# Side-chain recognition between a minibinder and a CheW-like domain

The target was a CheW-like domain-containing protein from Betaproteobacteria.

Target sequence: MSKRVSLKQFQQDLSDRLQIATSQSTANSRLAIRVGTQNWLIDLAEISEVITPSPFASVPLTQTWFLGVTNIRGKLFSVIDLPGFAGQSNIQRNLDNRLLIVHPRFATNAALLIDQALGLRNINKMQAETGNDQSAWCSSTHRDDNGDIWHNLNMAALVTDPKFLAVGI

Starting minibinder sequence: SDEEKIEEIIEMLKELEEEIEEEAASDEGDEDELESLRETYEQALRMILSGNSLEEILRFLQQ

Predicted structure:
């Protein structure tokens, strides 16, 4: 049968795993994502959901990476173009794009638009790298067996970054 | 309902943006009024980002 996993099945599988990770504290398992030209890893406990992007209302007089606002399950969320926030070009929309819902414990209603979710990775299968040229919300850098570089995202640092909080203009 | 509150918030933000644009385009515009409008807009955006309740955001915008 088709190799394609339906969007609903992918979302449900990941949602189930996020629930388990929150309760079990799985320190080595990460969600792998594409952010523009970069590969990033996120602790599953830092995300509450991964969903297909819903329509959002644009809000003028904001930074280009602040795409607008949307209703997610009765709450108003800010939609953030993560590659744009990272200093790359904003996402050109396609069917691979996802919204990462920041976990409520971070006291923010932010939905991060990413290029693609790439599944799960075990950070123990990667080699830690010492790097100096990283964003303030990159906590570590790792190299996988294929030589690809992965940036470990620090969600607390992201949502408290002064640039993230300075939405206007 | 929550959906109605969200729609009202978005409408109020659009109205506020229109007021800002009108004040900024006026040759005789009041710079204190323009700054006050922009501060209100930015504060509303910060409240949304910070996950304030819909009622808190509505009350702020309606004052």
């Amino acid at each position: 049968m088709s190799k394609r996993v339906s969007l609903k099945q992918f979302q449900q599988d990941l949602s189930d795993r996020l629930q388990i990770a929150t309760s079990q504290s799985t320190a080595n398992s990460r969600l792998a994502i594409r952010v523009g030209t970069q590969n990033w890893l996120i602790d599953l406990a830092e995300i509450s959901e991964v969903i297909t992007p819903s329509p959002f209302a644009s809000v003028p007089l904001t930074q280009t990476w602040f795409l607008g606002v949307t209703n997610i399950r009765g709450k108003l969320f800010s939609v953030i173009d993560l590659p744009g926030f990272a200093g790359q070009s904003n996402i050109q929309r396609n069917l691979d794009n996802r919204l990462l819902i920041v976990h409520p414990r971070f006291a923010t209603n932010a939905a991060l638009l990413i290029d693609q979710a790439l599944g799960l990775r075990n950070i123990n299968k990667m080699q830690a790298e010492t790097g100096n040229d990283q964003s303030a919300w990159c906590s570590s850098t790792h190299r996988d067996d294929n030589g690809d570089i992965w940036h470990n995202l620090n969600m607390a640092a992201l949502v408290t970054d002064p640039k993230f909080l300075a939405v206007g203009i | 309902s929550d959906e109605e509150k969200i729609e009202e918030i978005i409408e109020m933000l659009k109205e506020l943006e229109e007021e800002i644009e009108e004040e900024a385009a006026s040759d005789e515009g009041d710079e204190d009024e323009l700054e006050s409008l922009r501060e209100t807009y930015e504060q509303a955006l910060r409240m949304i980002l910070s996950g304030n309740s819909l009622e808190e955001i509505l009350r702020f915008l309606q004052q």

Every structure and change in binding described here came from computation, and none was measured.

## 1. I10E

With I10E, predicted affinity fell sharply below that of the starting design. Ile10, in the binder's first helix, had rested against target Ala57 and Val69, whereas the glutamate variant could not be placed reliably on the target. Bringing a carboxylate against these nonpolar residues probably cost hydration with nothing in return.

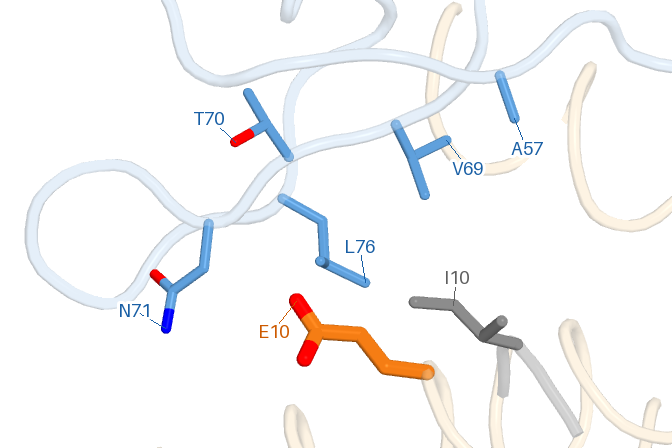
The I10E mutation near target Ala57, Val69 and Leu76, with the old side chain in gray, the new one in orange and target residues in blue. Here and below, any dashes link polar atoms that lie close in one sampled model; a bond that most other predictions lack is treated as absent in the text.

## 2. I9A

The I9A candidate was a poorer predicted binder than the starting design. Ile9, also in helix 1, had lain against target Leu76, and alanine kept no lasting contact with the target. A methyl group was apparently too short to preserve this hydrophobic pairing.

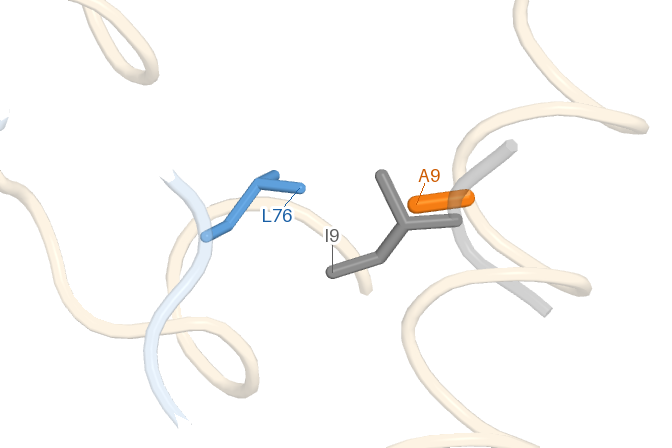
The I9A mutation beside target Leu76.

## 3. G51A

G51A was predicted to be neutral. Gly51, in the loop after binder helix 2, had only grazed target Asn109. Alanine reached target Ala107, but the backbone hydrogen bond from binder Leu49 to target Thr108 disappeared. Gain and loss may have cancelled, and the starting design remained the current lead.

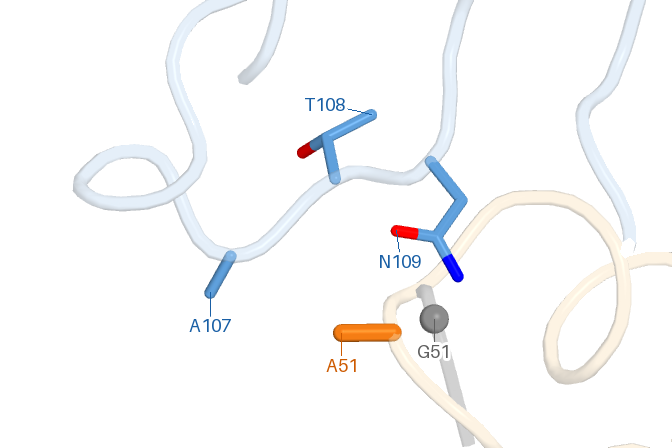
The G51A mutation with target Ala107, Thr108 and Asn109.

## 4. L45W

Predicted affinity dropped steeply with L45W. Leu45, in binder helix 2, had nestled against target Thr62 and Val167, and the tryptophan variant yielded no dependable model of the complex. Both side chains are hydrophobic, so the likely difficulty was fitting a broad, rigid indole into the space occupied by leucine.

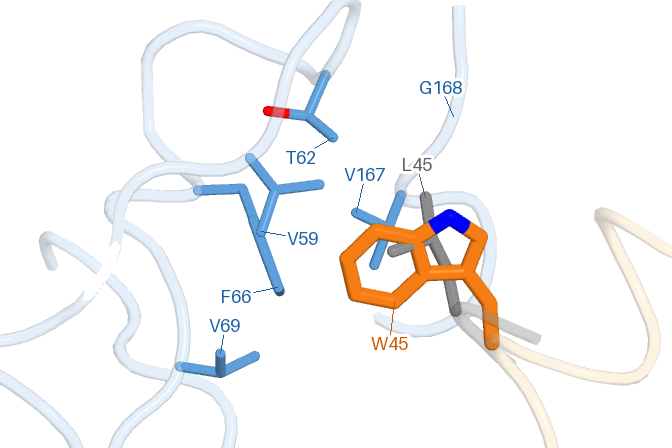
The L45W mutation among target Val59, Thr62, Phe66 and Val167.

## 5. I48V

I48V came out about level in the prediction and was not retained. Ile48, in binder helix 2, had spanned target Val69 and Leu76, while the shorter valine reached only Leu76. Binder Glu42 and Leu45 picked up contacts with target Gly168 and Val59, respectively, perhaps offsetting the missing carbon.

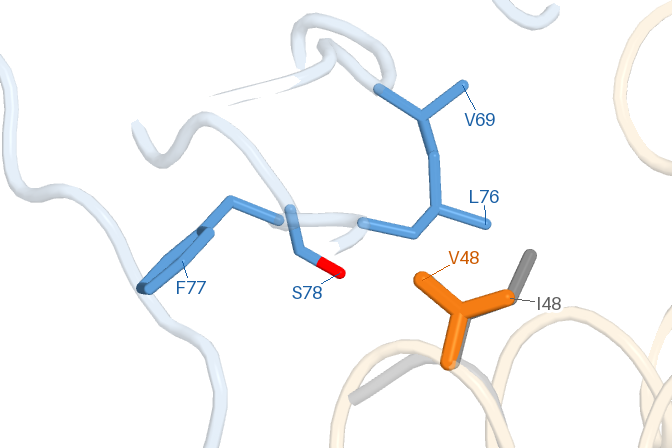
The I48V mutation near target Val69, Leu76 and Ser78.

## 6. E17A

With E17A, predicted affinity rose sharply, and this candidate became the current lead. Position 17, in binder helix 1, lay against target Pro60 and Leu61 both before and after the mutation. Alanine plausibly suited this nonpolar loop because it kept the contact without glutamate's bulk or charge.

Elsewhere, binder Glu21 reached target Leu61 and binder Glu42 formed a hydrogen bond to the backbone of target Gly168, although the bond from binder Leu49 to target Thr108 was lost.

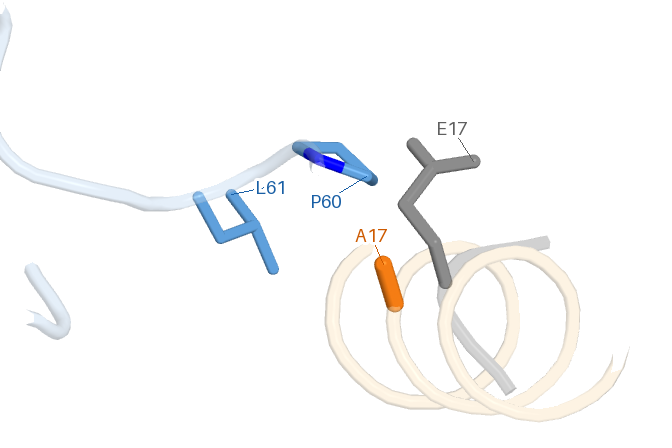
The E17A mutation beside target Pro60 and Leu61.

## 7. D2L+Y41F+L49K

D2L+Y41F+L49K ranked far lower in the prediction than the current lead, which now carried Ala17. Near the binder's amino terminus, Leu2 touched target Gly74 as aspartate had. In helix 2, Phe41 lacked the hydroxyl of Tyr41 and lost its hydrogen bond to the target Pro60 backbone, resting instead on target Val59 and Leu61.

Binder Lys49 gained hydrogen bonds to target Thr108 and Phe164 and touched Val167, but gave up leucine's contact with Leu165. The missing hydroxyl and a charge in hydrophobic surroundings were both plausible costs, though neither was tested alone.

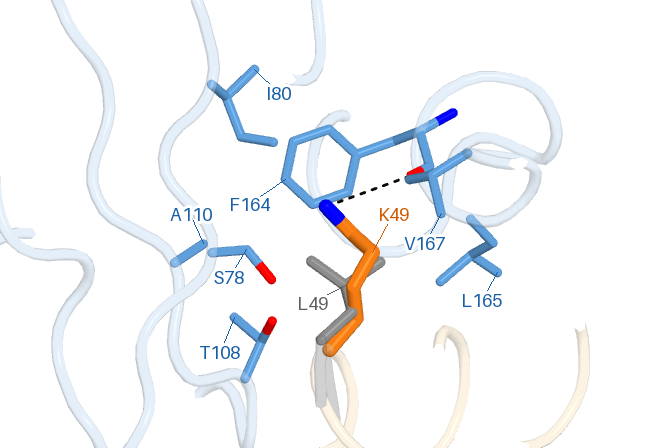
The L49K mutation among target Thr108, Phe164, Leu165 and Val167.

## 8. I10Y+K14Y+Y41K

The combination I10Y+K14Y+Y41K came out behind in the prediction. In binder helix 1, Tyr10 kept target Ala57 but lost Val69, while Tyr14 settled against target Pro60, which lysine had only brushed. Binder Lys41 lost tyrosine's hold on Pro60 and bonded to the target Leu61 backbone instead, and binder Leu45 reached target Phe66. The new contacts apparently did not repay the lost ones, but no single mutation could be blamed.

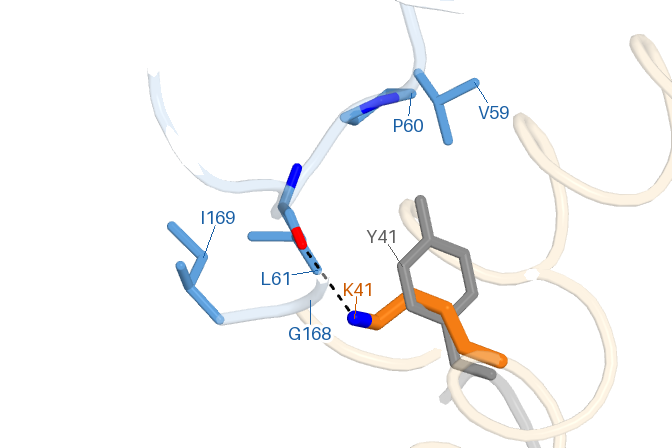
The Y41K mutation near target Val59, Pro60 and Leu61.

## 9. I6N+L13Y+Y41W

I6N+L13Y+Y41W was predicted to be strongly deleterious. In binder helix 1, Asn6 kept isoleucine's partners, target Asn71 and Leu76, but offered them a polar amide, and Tyr13 touched target Val59 as lightly as leucine had. Binder Trp41 left target Pro60, lying against Val59 and Leu61 and bonding to the Leu61 backbone. Reduced hydrophobicity at position 6 or the altered fit at position 41 could have contributed.

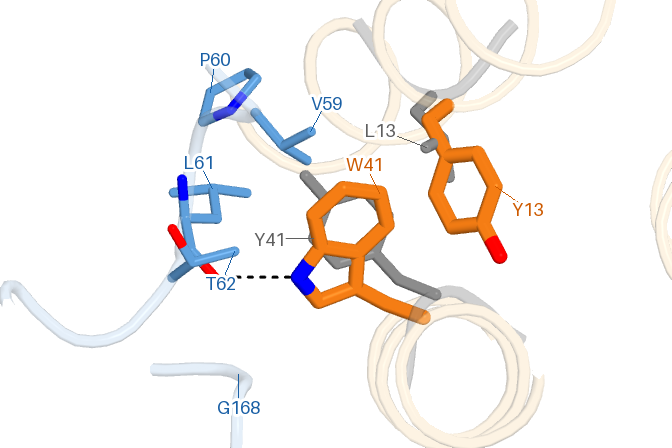
The Y41W and L13Y mutations near target Val59, Pro60 and Leu61.

## 10. I10N+E42D+L54N

Predicted affinity hardly moved with I10N+E42D+L54N, so the current lead stood. Binder Asn10 only skimmed target Ala57, Val69 and Leu76, and the shorter Asp42 lost glutamate's hydrogen bond to target Gly168. In binder helix 3, Asn54 turned leucine's marginal contact with target Gly74 into a hydrogen bond to its backbone, and binder Leu49 regained its bond to target Thr108.

These changes may have balanced. In this setting at least, position 10 tolerated a compact, uncharged polar residue.

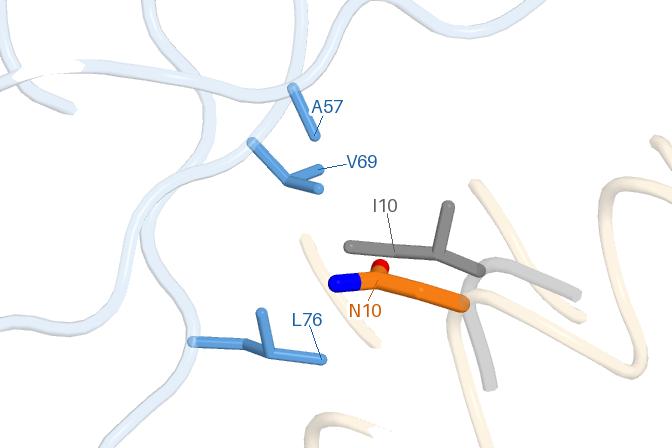
The I10N mutation with target Ala57, Val69 and Leu76.

## 11. K14R+A17L+S50Y

K14R+A17L+S50Y gave a much poorer predicted binder. Binder Lys14 had lightly touched target Ser58 and Pro60, Ala17 had sat against target Pro60 and Leu61, and Ser50, in helix 2, had skirted the target's Ala107 to Asn109 loop. No trustworthy complex emerged, so contacts could not explain the result. All three replacements were larger, and crowding at position 17 was one possibility.

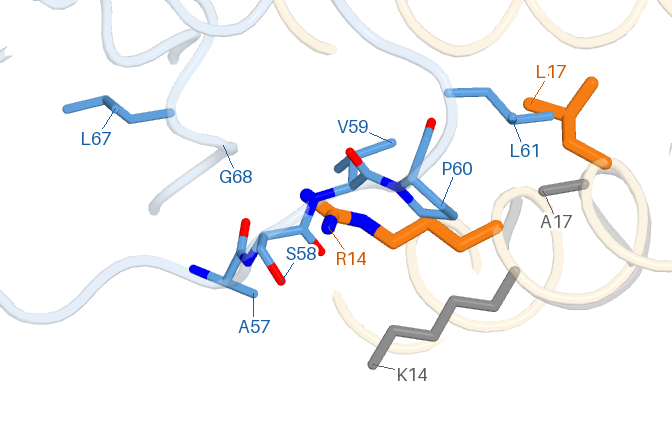
The A17L and K14R mutations, laid onto the current lead's pose, near target Ser58, Pro60 and Leu61.

## 12. I20Y

I20Y lowered predicted affinity. Tyrosine kept the contact that Ile20, in binder helix 1, had made with target Leu61, but other contacts suffered. Binder Glu21 lost target Leu61, Leu45 lost target Thr62, and Glu42 lost its bond to target Gly168. The larger ring probably shifted the helices, at a cost that a new hydrogen bond from binder Arg38 to the target Ile169 backbone did not cover.

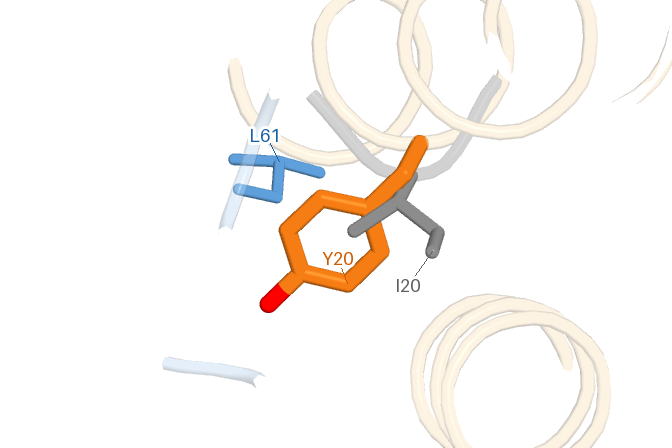
The I20Y mutation beside target Leu61.

## 13. Y41I+I48F+L54F

The Y41I+I48F+L54F candidate fell far behind in the prediction, and its position on the target was uncertain. Isoleucine could not reproduce the side-chain hydrogen bond from binder Tyr41 to target Pro60. Binder Ile48 had contacted target Leu76 and Leu54 had lain near it, so two phenyl rings may also have overfilled that region. The individual effects remained unresolved.

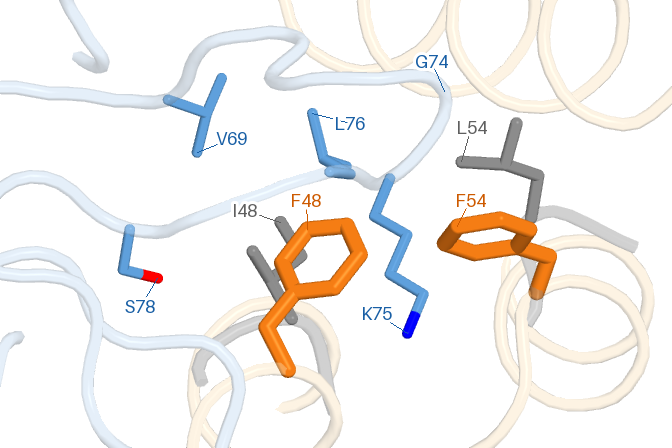
The I48F and L54F mutations near target Val69, Gly74 and Leu76.

## 14. I9F+I10R+L13I

For I9F+I10R+L13I, predicted affinity fell substantially. Binder Phe9 kept target Leu76 and added Val69, while Ile13, like leucine, stayed at the fringe of target Val59. Binder Arg10 retained target Ala57 but lost Val69, and binder Tyr41 no longer lay against target Pro60. Charge at position 10 was a reasonable suspect, given the glutamate result, although the other mutations could have shared the cost.

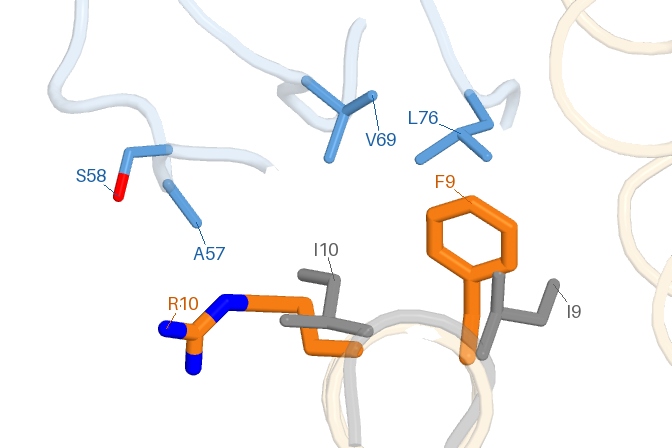
The I10R and I9F mutations with target Ala57, Val69 and Leu76.

## 15. E3I+I10L+L49E

E3I+I10L+L49E ranked much lower in predicted binding. Binder Glu3, early in helix 1, had formed a hydrogen bond with target Asn71 that an isoleucine side chain could not make. Leucine changed the branching at position 10, and Glu49 put a carboxylate where leucine had met target Phe164 and Leu165. That charge seemed a likely liability, but the modelled complex was too uncertain to show new contacts.

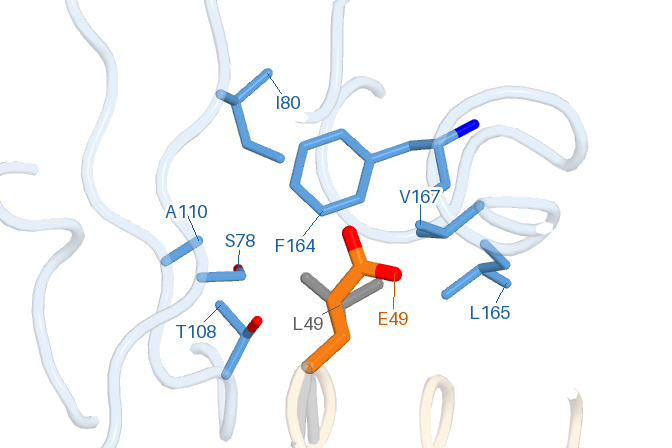
The L49E mutation among target Thr108, Phe164 and Leu165.

## 16. D2N+K14H+E19S

D2N+K14H+E19S was predicted to be beneficial, and the candidate became the current lead. Binder Asn2 kept aspartate's contact with target Gly74 and added a hydrogen bond to its backbone. Where Lys14 had made only glancing contact, binder His14 bonded to the target Ser58 backbone and leaned against Pro60. Position 19, also in helix 1, had no persistent target contact as either residue, and binder Leu49 recovered its bond to target Thr108.

Asparagine and histidine can donate hydrogen bonds without carrying charge, which may have suited these target loops, but no mutation could be credited individually.

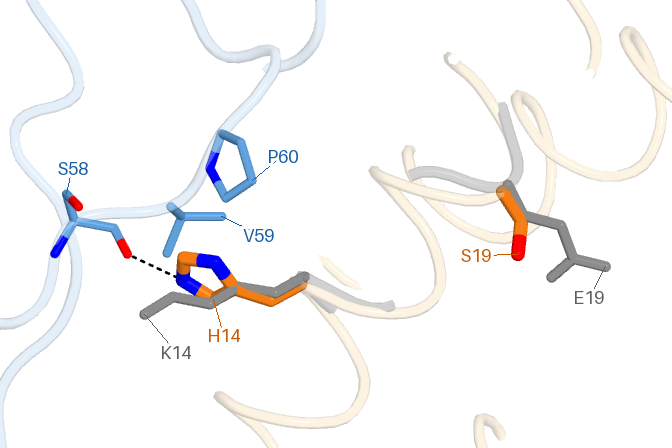
The K14H and E19S mutations, shown with target Ser58, Val59 and Pro60.

## 17. A17Y+I20V+I48V

Against the new current lead, A17Y+I20V+I48V was a far poorer predicted binder. Each mutated position kept its target partners: Pro60 and Leu61 for Tyr17, Leu61 for Val20, and Leu76 for Val48. Binder Ile6 gained target Lys75, but binder Leu13, Glu21 and Glu42 lost their respective contacts with target Val59, Leu61 and Gly168.

Because I48V had been neutral in the starting design, suspicion fell on the other mutations, particularly the bulky Tyr17, which may have propped helix 1 away from the target.

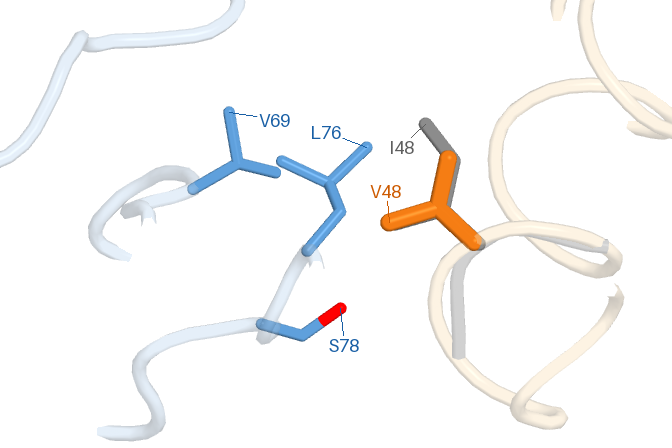
The I48V mutation with target Val69, Leu76 and Ser78.

## What the predictions favored

The best design was candidate 16, carrying D2N+K14H+E17A+E19S. Its interface was modelled with confidence, and its predicted affinity was far above that of the starting design.

Final sequence: SNEEKIEEIIEMLHELAESIEEEAASDEGDEDELESLRETYEQALRMILSGNSLEEILRFLQQ

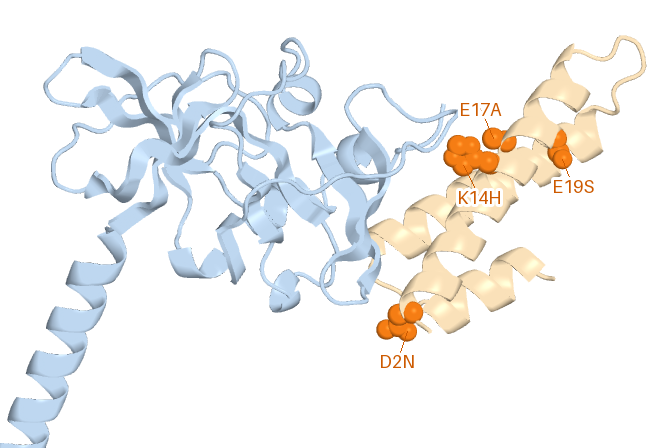
The final complex, with the target in pale blue, the binder in pale orange and side chains that differ from the start as orange spheres.

The predictions favored a closely fitted hydrophobic face. Binder Ile6, Ile9, Ile48 and Leu54 gathered around target Leu76, while Ile10 covered target Ala57 and Val69. In helix 2, Leu45 met target Thr62 and Val167, and Leu49 met target Phe164 and Leu165 while its backbone bonded to target Thr108 and Asn109.

At target Pro60 and Leu61, the preferred binder residues were a small alanine at 17, isoleucine at 20 and tyrosine at 41, although Tyr41 was only replaced alongside other mutations. Hydrogen bonds from binder Asn2, His14, Tyr41 and Glu42 to the target's backbone completed the interface.

The clearest changes to avoid were glutamate at binder position 10, truncation of Ile9, tryptophan at 45 and tyrosine at 20. Combined mutations also argued, less firmly, against bulk at 17 and charge at 49. Overall, the predictions favored compact nonpolar side chains against the target's hydrophobic patches, with hydrogen-bonding groups placed where its loops exposed their backbone.